User: What surface does this minibinder cover on its target, the abnormal spindle-like microcephaly-associated protein ASH domain-containing protein from Comamonadaceae?

Target: MRCLLPSFRHCVALSALAVACDAHAQSQTYKLQLPLESDSDVVLQDIVVDAKQTRVTLAVKNTTDESFEACAQPTGSPDAFTLKDLGTGTVLPQLSIGGLSFCNVKMDVVKPGRNKLVKITFPPLPAGATRLQLGEANCQPKPDSDMDYWCFKNIVLPAR

Starting binder: SEEAEKIARLYRELKEEVEEDKKLSPFQKAKVLFKLLKAKRNGDLEKLEEIKEHEGDFEFLFR

Predicted structure:
Amino acid sequence: MRCLLPSFRHCVALSALAVACDAHAQSQTYKLQLPLESDSDVVLQDIVVDAKQTRVTLAVKNTTDESFEACAQPTGSPDAFTLKDLGTGTVLPQLSIGGLSFCNVKMDVVKPGRNKLVKITFPPLPAGATRLQLGEANCQPKPDSDMDYWCFKNIVLPAR
Amino acid sequence: SEEAEKIARLYRELKEEVEEDKKLSPFQKAKVLFKLLKAKRNGDLEKLEEIKEHEGDFEFLFR
Repeated sequence: MRCLLPSFRHCVALSALAVACDAHAQSQTYKLQLPLESDSDVVLQDIVVDAKQTRVTLAVKNTTDESFEACAQPTGSPDAFTLKDLGTGTVLPQLSIGGLSFCNVKMDVVKPGRNKLVKITFPPLPAGATRLQLGEANCQPKPDSDMDYWCFKNIVLPAR
Repeated sequence: SEEAEKIARLYRELKEEVEEDKKLSPFQKAKVLFKLLKAKRNGDLEKLEEIKEHEGDFEFLFR
């Protein structure tokens, strides 16, 4: 949104309130391209941070010679994604997820050589947050679980 | 090689067992199938044999 100020002499007193022209929300995009430690075919492509929300984009690639099926957990599922600020311990819940069908609806096929972009939204980051953790089920598998829940354990946002 | 053929066979057998499983949720099936596919790609015979030894019980992966 662009602020157009009238430059009339009768509006000089209003120009002293120049703060009204700062209504523009600023967003920052972090093109991390951070591969998942447990599977480099799952990549944290980018994070977009603004005052209203945080949006994460994952690239889920199929570099194998065989199709696989994938689905998304809806908001509110215990296995949904969370975004944690490691500095404060604040855990942000998944608000929405797209790019894959929900597991209770259908499975999407990812053919060899293709990928899926998965976009996940969260509440705004705490001020000054620079170290994050992103994962399914809050990165908290049971102690003796051998399941590979996706967990990006140490995301660093440069210079916030 | 003999090991590569064993890996391919175990992978196919386990994949069928997971697809026919009636206890796992769709999300859990997707997770197990993904784990099997990566084990095959990585040549991880030990992992495939470990899973096969549970004789169709895949819930142990989520305990």

Model: It covers an acidic, loop-rich surface, including the target's Asp39, Asp41, Glu66, Glu136 and Asp146, with nonpolar patches at Phe68, Met147 and Tyr149. The binder's second helix supplies most contacts. Every structure and binding effect here comes from computation, not experiment.

User: Binder Pro26 touches target Cys103, and binder Leu61 holds the target's Ser145 to Met147 loop. If the starting baseline acquires methionine in place of Pro26 and aspartate in place of Leu61, which way does binding move?

Model: Downward, by prediction. Met26 reaches target Lys106 and Met107, but Asp61 lets go of the loop, perhaps repelled by target Asp146.

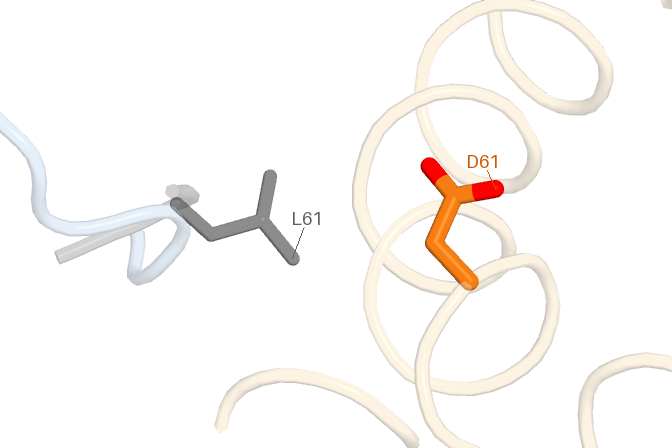
Aspartate (orange) in place of Leu61 (gray), with the old binder overlaid on the new pose and no target residue (blue elsewhere) near enough to draw. In every panel, a dashed line is a polar contact in that particular model; only those that persist from model to model count as bonds in the text.

User: Binder Arg41 contacts target Asp41, Thr63 and Thr64, while binder Phe60 has no steady partner. Up, down or flat for lysine in place of both?

Model: Up, as modelled, making this the baseline. Lys41 keeps those partners and adds packing against Thr63, while Lys60 stays free. Neither substitution can be credited alone.

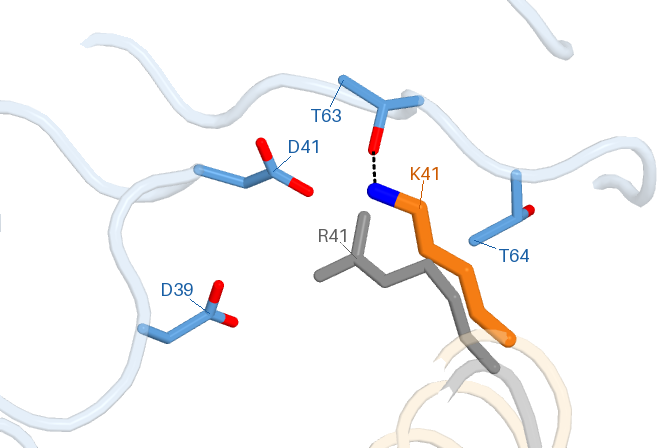
Lysine in place of Arg41, with target Asp39, Asp41, Thr63 and Thr64.

User: Second-helix Phe34 rests against target Asp39 and Phe68. In what direction, if any, does leucine in place of Phe34 move binding?

Model: Upward in the prediction, and it carries forward. Leu34 keeps only Phe68, while binder Phe27 gains target Cys71. The smaller side chain may let the helix settle differently.

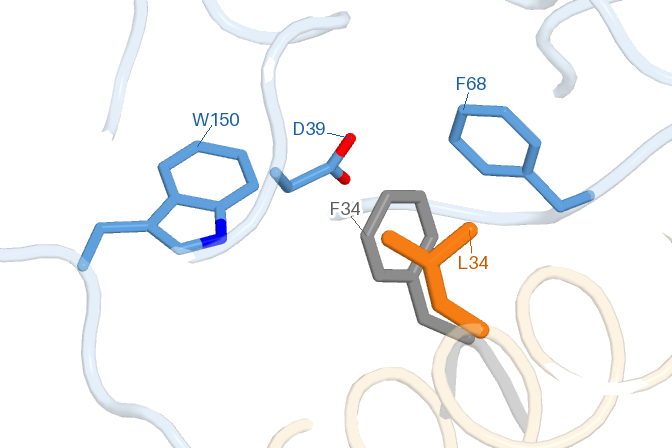
Leucine in place of Phe34, with target Asp39, Phe68 and Trp150.

User: Binder Leu34 meets target Phe68, and binder Lys41 target Thr63 and Thr64. Is tyrosine in place of Leu34, with arginine in place of Lys41, an affinity gain?

Model: No, predicted affinity is about unchanged, so the baseline stays. Tyr34 hydrogen-bonds to target Asp39 and Arg41 pairs with target Asp41, but packing lost elsewhere may offset this.

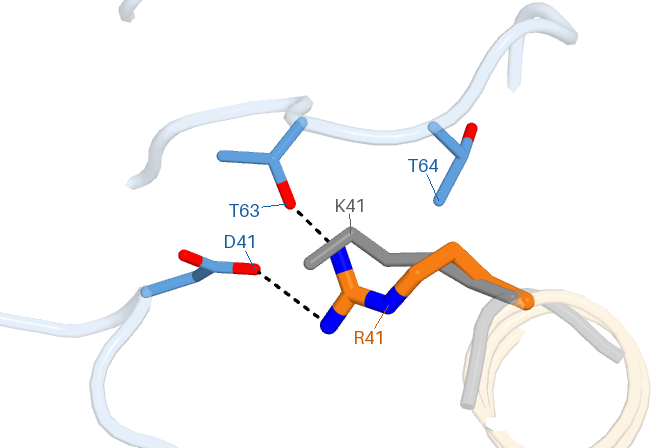
Arginine in place of Lys41, with target Asp41, Thr63 and Thr64.

User: Binder Phe27 sits among target Cys71, Gln73, Cys103, Glu136 and Tyr149, and binder Lys35 contacts target Asp146 through Asp148. Does tryptophan in place of Phe27 and methionine in place of Lys35, plus glutamate and leucine in place of noncontacting Arg12 and Ala39, give better affinity?

Model: Yes, better computed affinity, and all four join the baseline. Trp27 trades Glu136 for target Asp79, Met35 lies against target Met147, Glu12 nears the like-charged target Glu66, and Leu39 stays free. The broader ring and methionine pairing plausibly improve packing, though neither is isolated.

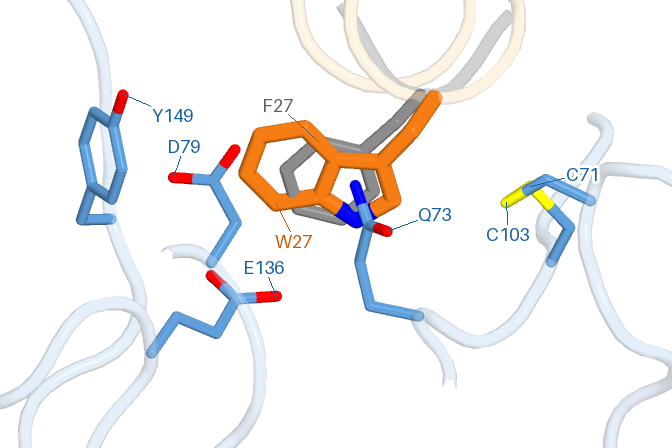
Tryptophan in place of Phe27, with target Cys71, Gln73, Asp79, Cys103 and Tyr149.

User: Second-helix Leu37 nestles against target Thr64, Glu66 and Phe68. Could threonine in place of Leu37 cost some grip?

Model: Yes, the modelled grip loosens. Thr37 reaches only Thr64, and binder Tyr11 and Lys15 lose their bonds to target Glu66. Threonine seems too short and polar here.

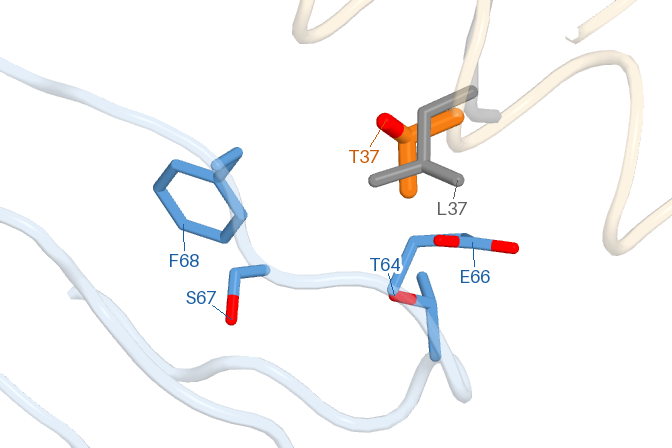
Threonine in place of Leu37, with target Thr64, Glu66 and Phe68.

User: Binder Ala8, Leu14, Asp21 and Lys60 lack steady target contacts. With isoleucine, asparagine, serine and tyrosine in their respective places, which way does binding move?

Model: Probably nowhere; the prediction is flat and the baseline stays. Tyr60 grazes target Asp146, which binder Leu61 releases. The others remain off the interface, which may explain the tolerance.

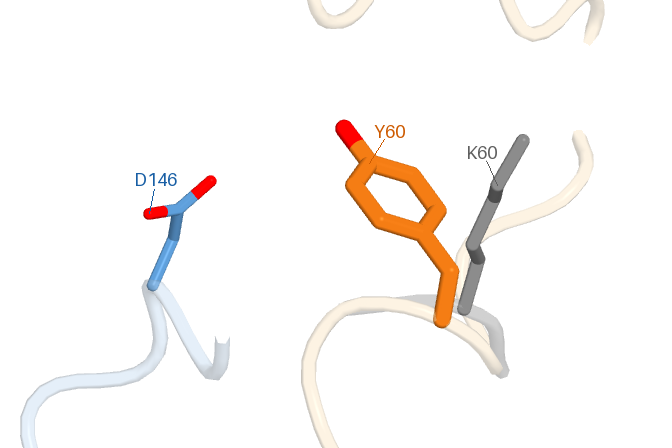
Tyrosine in place of Lys60, with target Asp146.

User: Binder Lys38 pairs with target Asp39 and Asp41, and binder Lys47 with target Asp146. Binder Leu61 and Phe62 cover target Met147. Up, down or flat for arginine in place of Lys38, phenylalanine in place of Lys47, valine in place of Leu61 and isoleucine in place of Phe62?

Model: Sharply down, as computed, and no reliable bound arrangement emerges. Losing a salt bridge and reshaping the fourth helix's packing could both contribute.

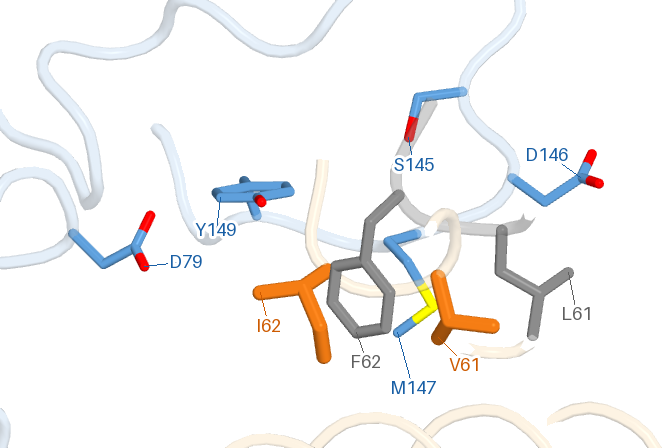
Valine and isoleucine in place of Leu61 and Phe62, overlaid on the earlier pose near target Asp146, Met147 and Tyr149.

User: Binder Lys41 hydrogen-bonds to target Thr63 and touches Thr64. Where, if anywhere, does histidine in place of Lys41 move binding?

Model: Predicted binding stays put, as does the baseline. His41 keeps only Thr64, suggesting the hydrogen bond is dispensable.

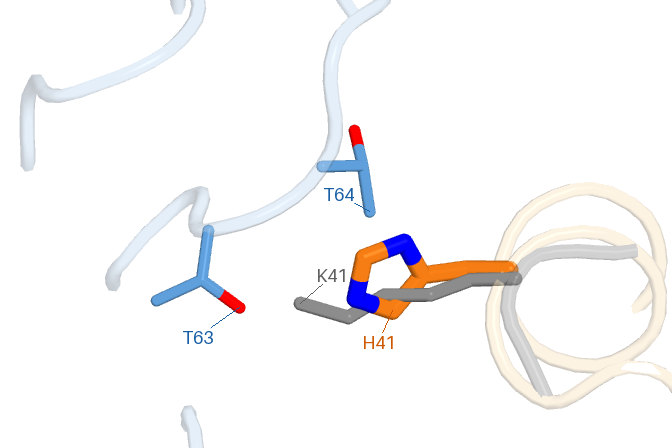
Histidine in place of Lys41, with target Thr63 and Thr64.

User: Binder Tyr11, Trp27, Leu34 and Phe62 have partners including target Glu66, Cys103, Phe68 and Met147, respectively. Is histidine in place of Tyr11, arginine in place of Trp27, phenylalanine in place of Leu34 and leucine in place of Phe62 an affinity gain?

Model: No, expected affinity falls steeply, and the mutant cannot be placed with confidence. Lost aromatic packing is a possible cause.

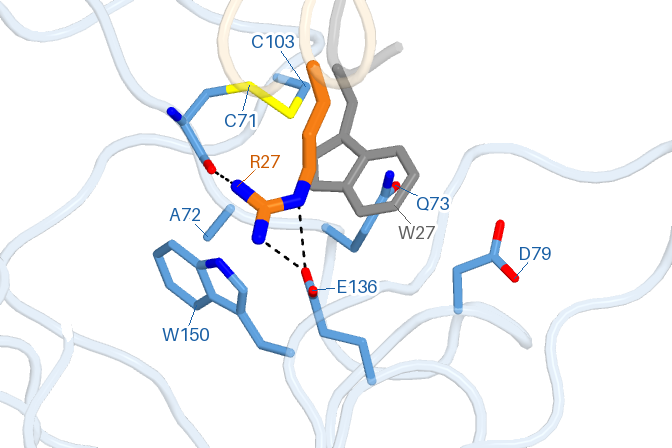
Arginine in place of Trp27, with target Cys71, Gln73, Asp79, Cys103 and Glu136.

User: Binder Tyr11 hydrogen-bonds to target Glu66, which binder Leu37 also touches. Does tryptophan in place of Tyr11, with alanine in place of Leu37, beat the baseline's affinity?

Model: No, predicted affinity is much poorer. Trp11 touches Glu66 without the hydrogen bond, binder Lys15 loses its salt bridge, and Ala37 reaches only target Thr64. The hold around Glu66 apparently unravels.

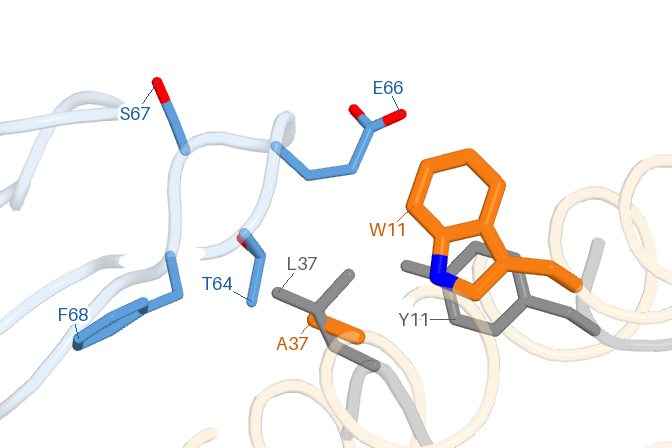
Alanine and tryptophan in place of Leu37 and Tyr11, with target Thr64, Glu66 and Phe68.

User: Binder Glu12 lies near target Glu66, and binder Met35 against target Met147. Could arginine in place of Glu12 and phenylalanine in place of Met35, plus lysine and glutamate in place of noncontacting Glu19 and Lys22, cost grip?

Model: No, the modelled grip is about the same, and the baseline stands. Arg12 removes the like-charge pairing and Phe35 covers target Asp146 and Met147, but binder Leu61 loses a backbone hydrogen bond. These may cancel.

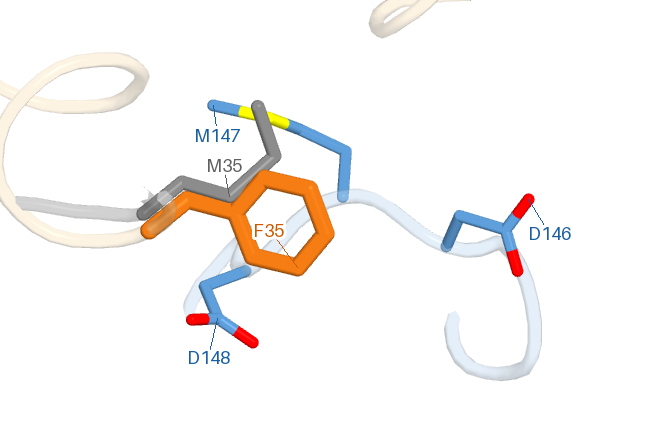
Phenylalanine in place of Met35, with target Asp146, Met147 and Asp148.

User: Binder Pro26 grazes target Cys103, while binder Lys31, Lys41 and Lys47 bond to target Glu136, Thr63 and Asp146, respectively. With tyrosine in place of both Pro26 and Lys31, tryptophan in place of Lys41 and arginine in place of Lys47, which way does binding move?

Model: Far downward, by prediction, with no trustworthy pose to inspect. Bulky rings and the loss of Lys31's salt bridge are plausible causes.

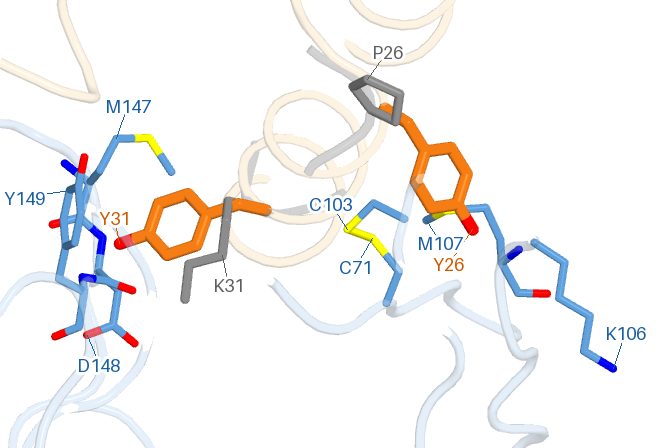
Tyrosines in place of Lys31 and Pro26, overlaid on the earlier pose near target Cys103, Met107, Asp148 and Tyr149.

User: Binder Ala30 brushes target Glu69 and Met107, and binder Leu37 spans target Thr64, Glu66 and Phe68. Up, down or flat for serine in place of Ala30 with glutamate in place of Leu37?

Model: Down a long way, as modelled. Ser30 still only skims the surface. Glu37 loses Thr64 and Phe68 and sits against Glu66, probably adding repulsion to lost packing.

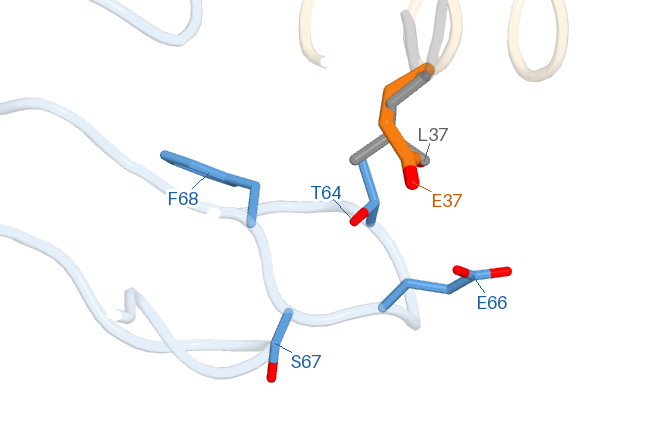
Glutamate in place of Leu37, with target Thr64, Glu66 and Phe68.

User: Binder Trp27, Leu34, Met35 and Lys41 touch target Cys71, Phe68, Met147 and Thr64, respectively. In what direction does binding go with phenylalanine in place of Trp27, arginine in place of both Leu34 and Lys41, and lysine in place of Met35?

Model: Steeply downward in the prediction, although Arg34 and Arg41 form salt bridges with target Asp39 and Asp41. Phe27 misses Cys71, Lys35 disengages, and binder Leu61 loses its backbone bonds. The new charge pairs seemingly cannot compensate.

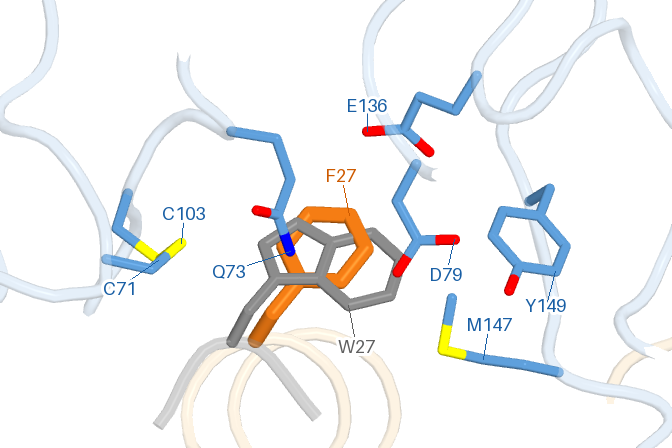
Phenylalanine in place of Trp27, with target Cys71, Gln73, Cys103 and Tyr149.

User: Binder Val32 touches target Met147, and binder Leu37 the patch around target Phe68. Is isoleucine in place of Val32, with methionine in place of Leu37, an affinity gain?

Model: No, computed affinity drops. Both keep the same partners, so the contacts leave this unexplained.

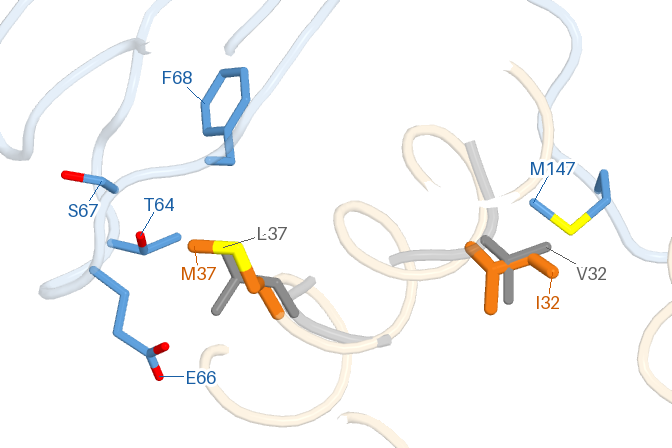
Methionine and isoleucine in place of Leu37 and Val32, with target Thr64, Glu66, Phe68 and Met147.

User: Binder Trp27 lies against target Cys71, binder Lys31 pairs with target Glu136, and binder Ala30 and His54 make only glancing contact. Does lysine in place of Trp27, leucine in place of Lys31 and tyrosine in place of both Ala30 and His54 improve affinity?

Model: No, predicted affinity is far poorer. Lys27 takes over the Glu136 salt bridge, Tyr30 and Leu31 reach target Trp150, and Tyr54 remains marginal. Binder Val32 and Lys38 lose packing, so the added contacts may come with a poorer overall fit.

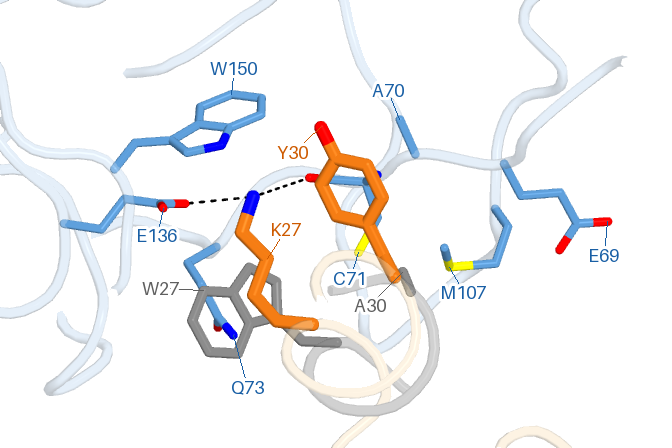
Lysine and tyrosine in place of Trp27 and Ala30, with target Glu69, Cys71, Met107, Glu136 and Trp150.

User: Which design is best overall, and what does this target want?

Model: The fifth mutant is predicted to bind far better than the start. It carries Glu12, Trp27, Leu34, Met35, Leu39, Lys41 and Lys60: SEEAEKIARLYEELKEEVEEDKKLSPWQKAKVLLMLLKLKKNGDLEKLEEIKEHEGDFEKLFR

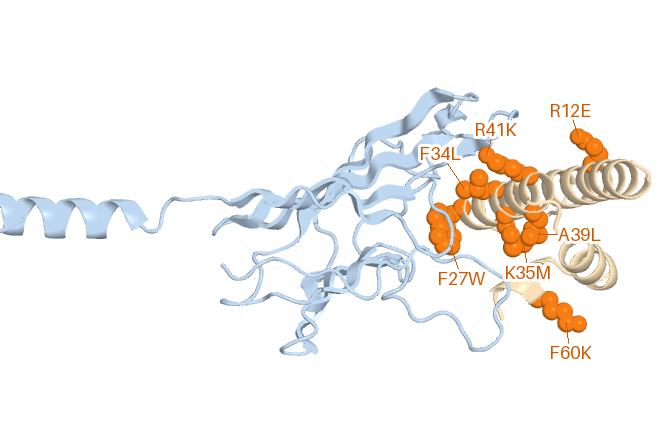
The final complex, with the target pale blue, the binder pale orange and side chains differing from the start as orange spheres.

The predictions favor a nonpolar face on the binder's second helix: a large aromatic at 27 against target Cys71, Cys103 and Tyr149, leucines at 34 and 37 against target Phe68, and methionine or phenylalanine at 35 against target Met147. Of these, only the leucines have support from single substitutions.

Around that face, they favor keeping binder Lys31, Lys38 and Lys47 opposite target acids, binder Tyr11 and Lys15 on target Glu66, and binder Leu61 and Phe62 along the target's Met147 loop, though this evidence comes from combined changes. Binder position 41 accepts lysine or histidine.

They disfavor short or polar side chains at 37, and mutants that put charges at 27, 34, 37 or 61. Even on this acidic surface, a new salt bridge appears a poor trade for nonpolar packing.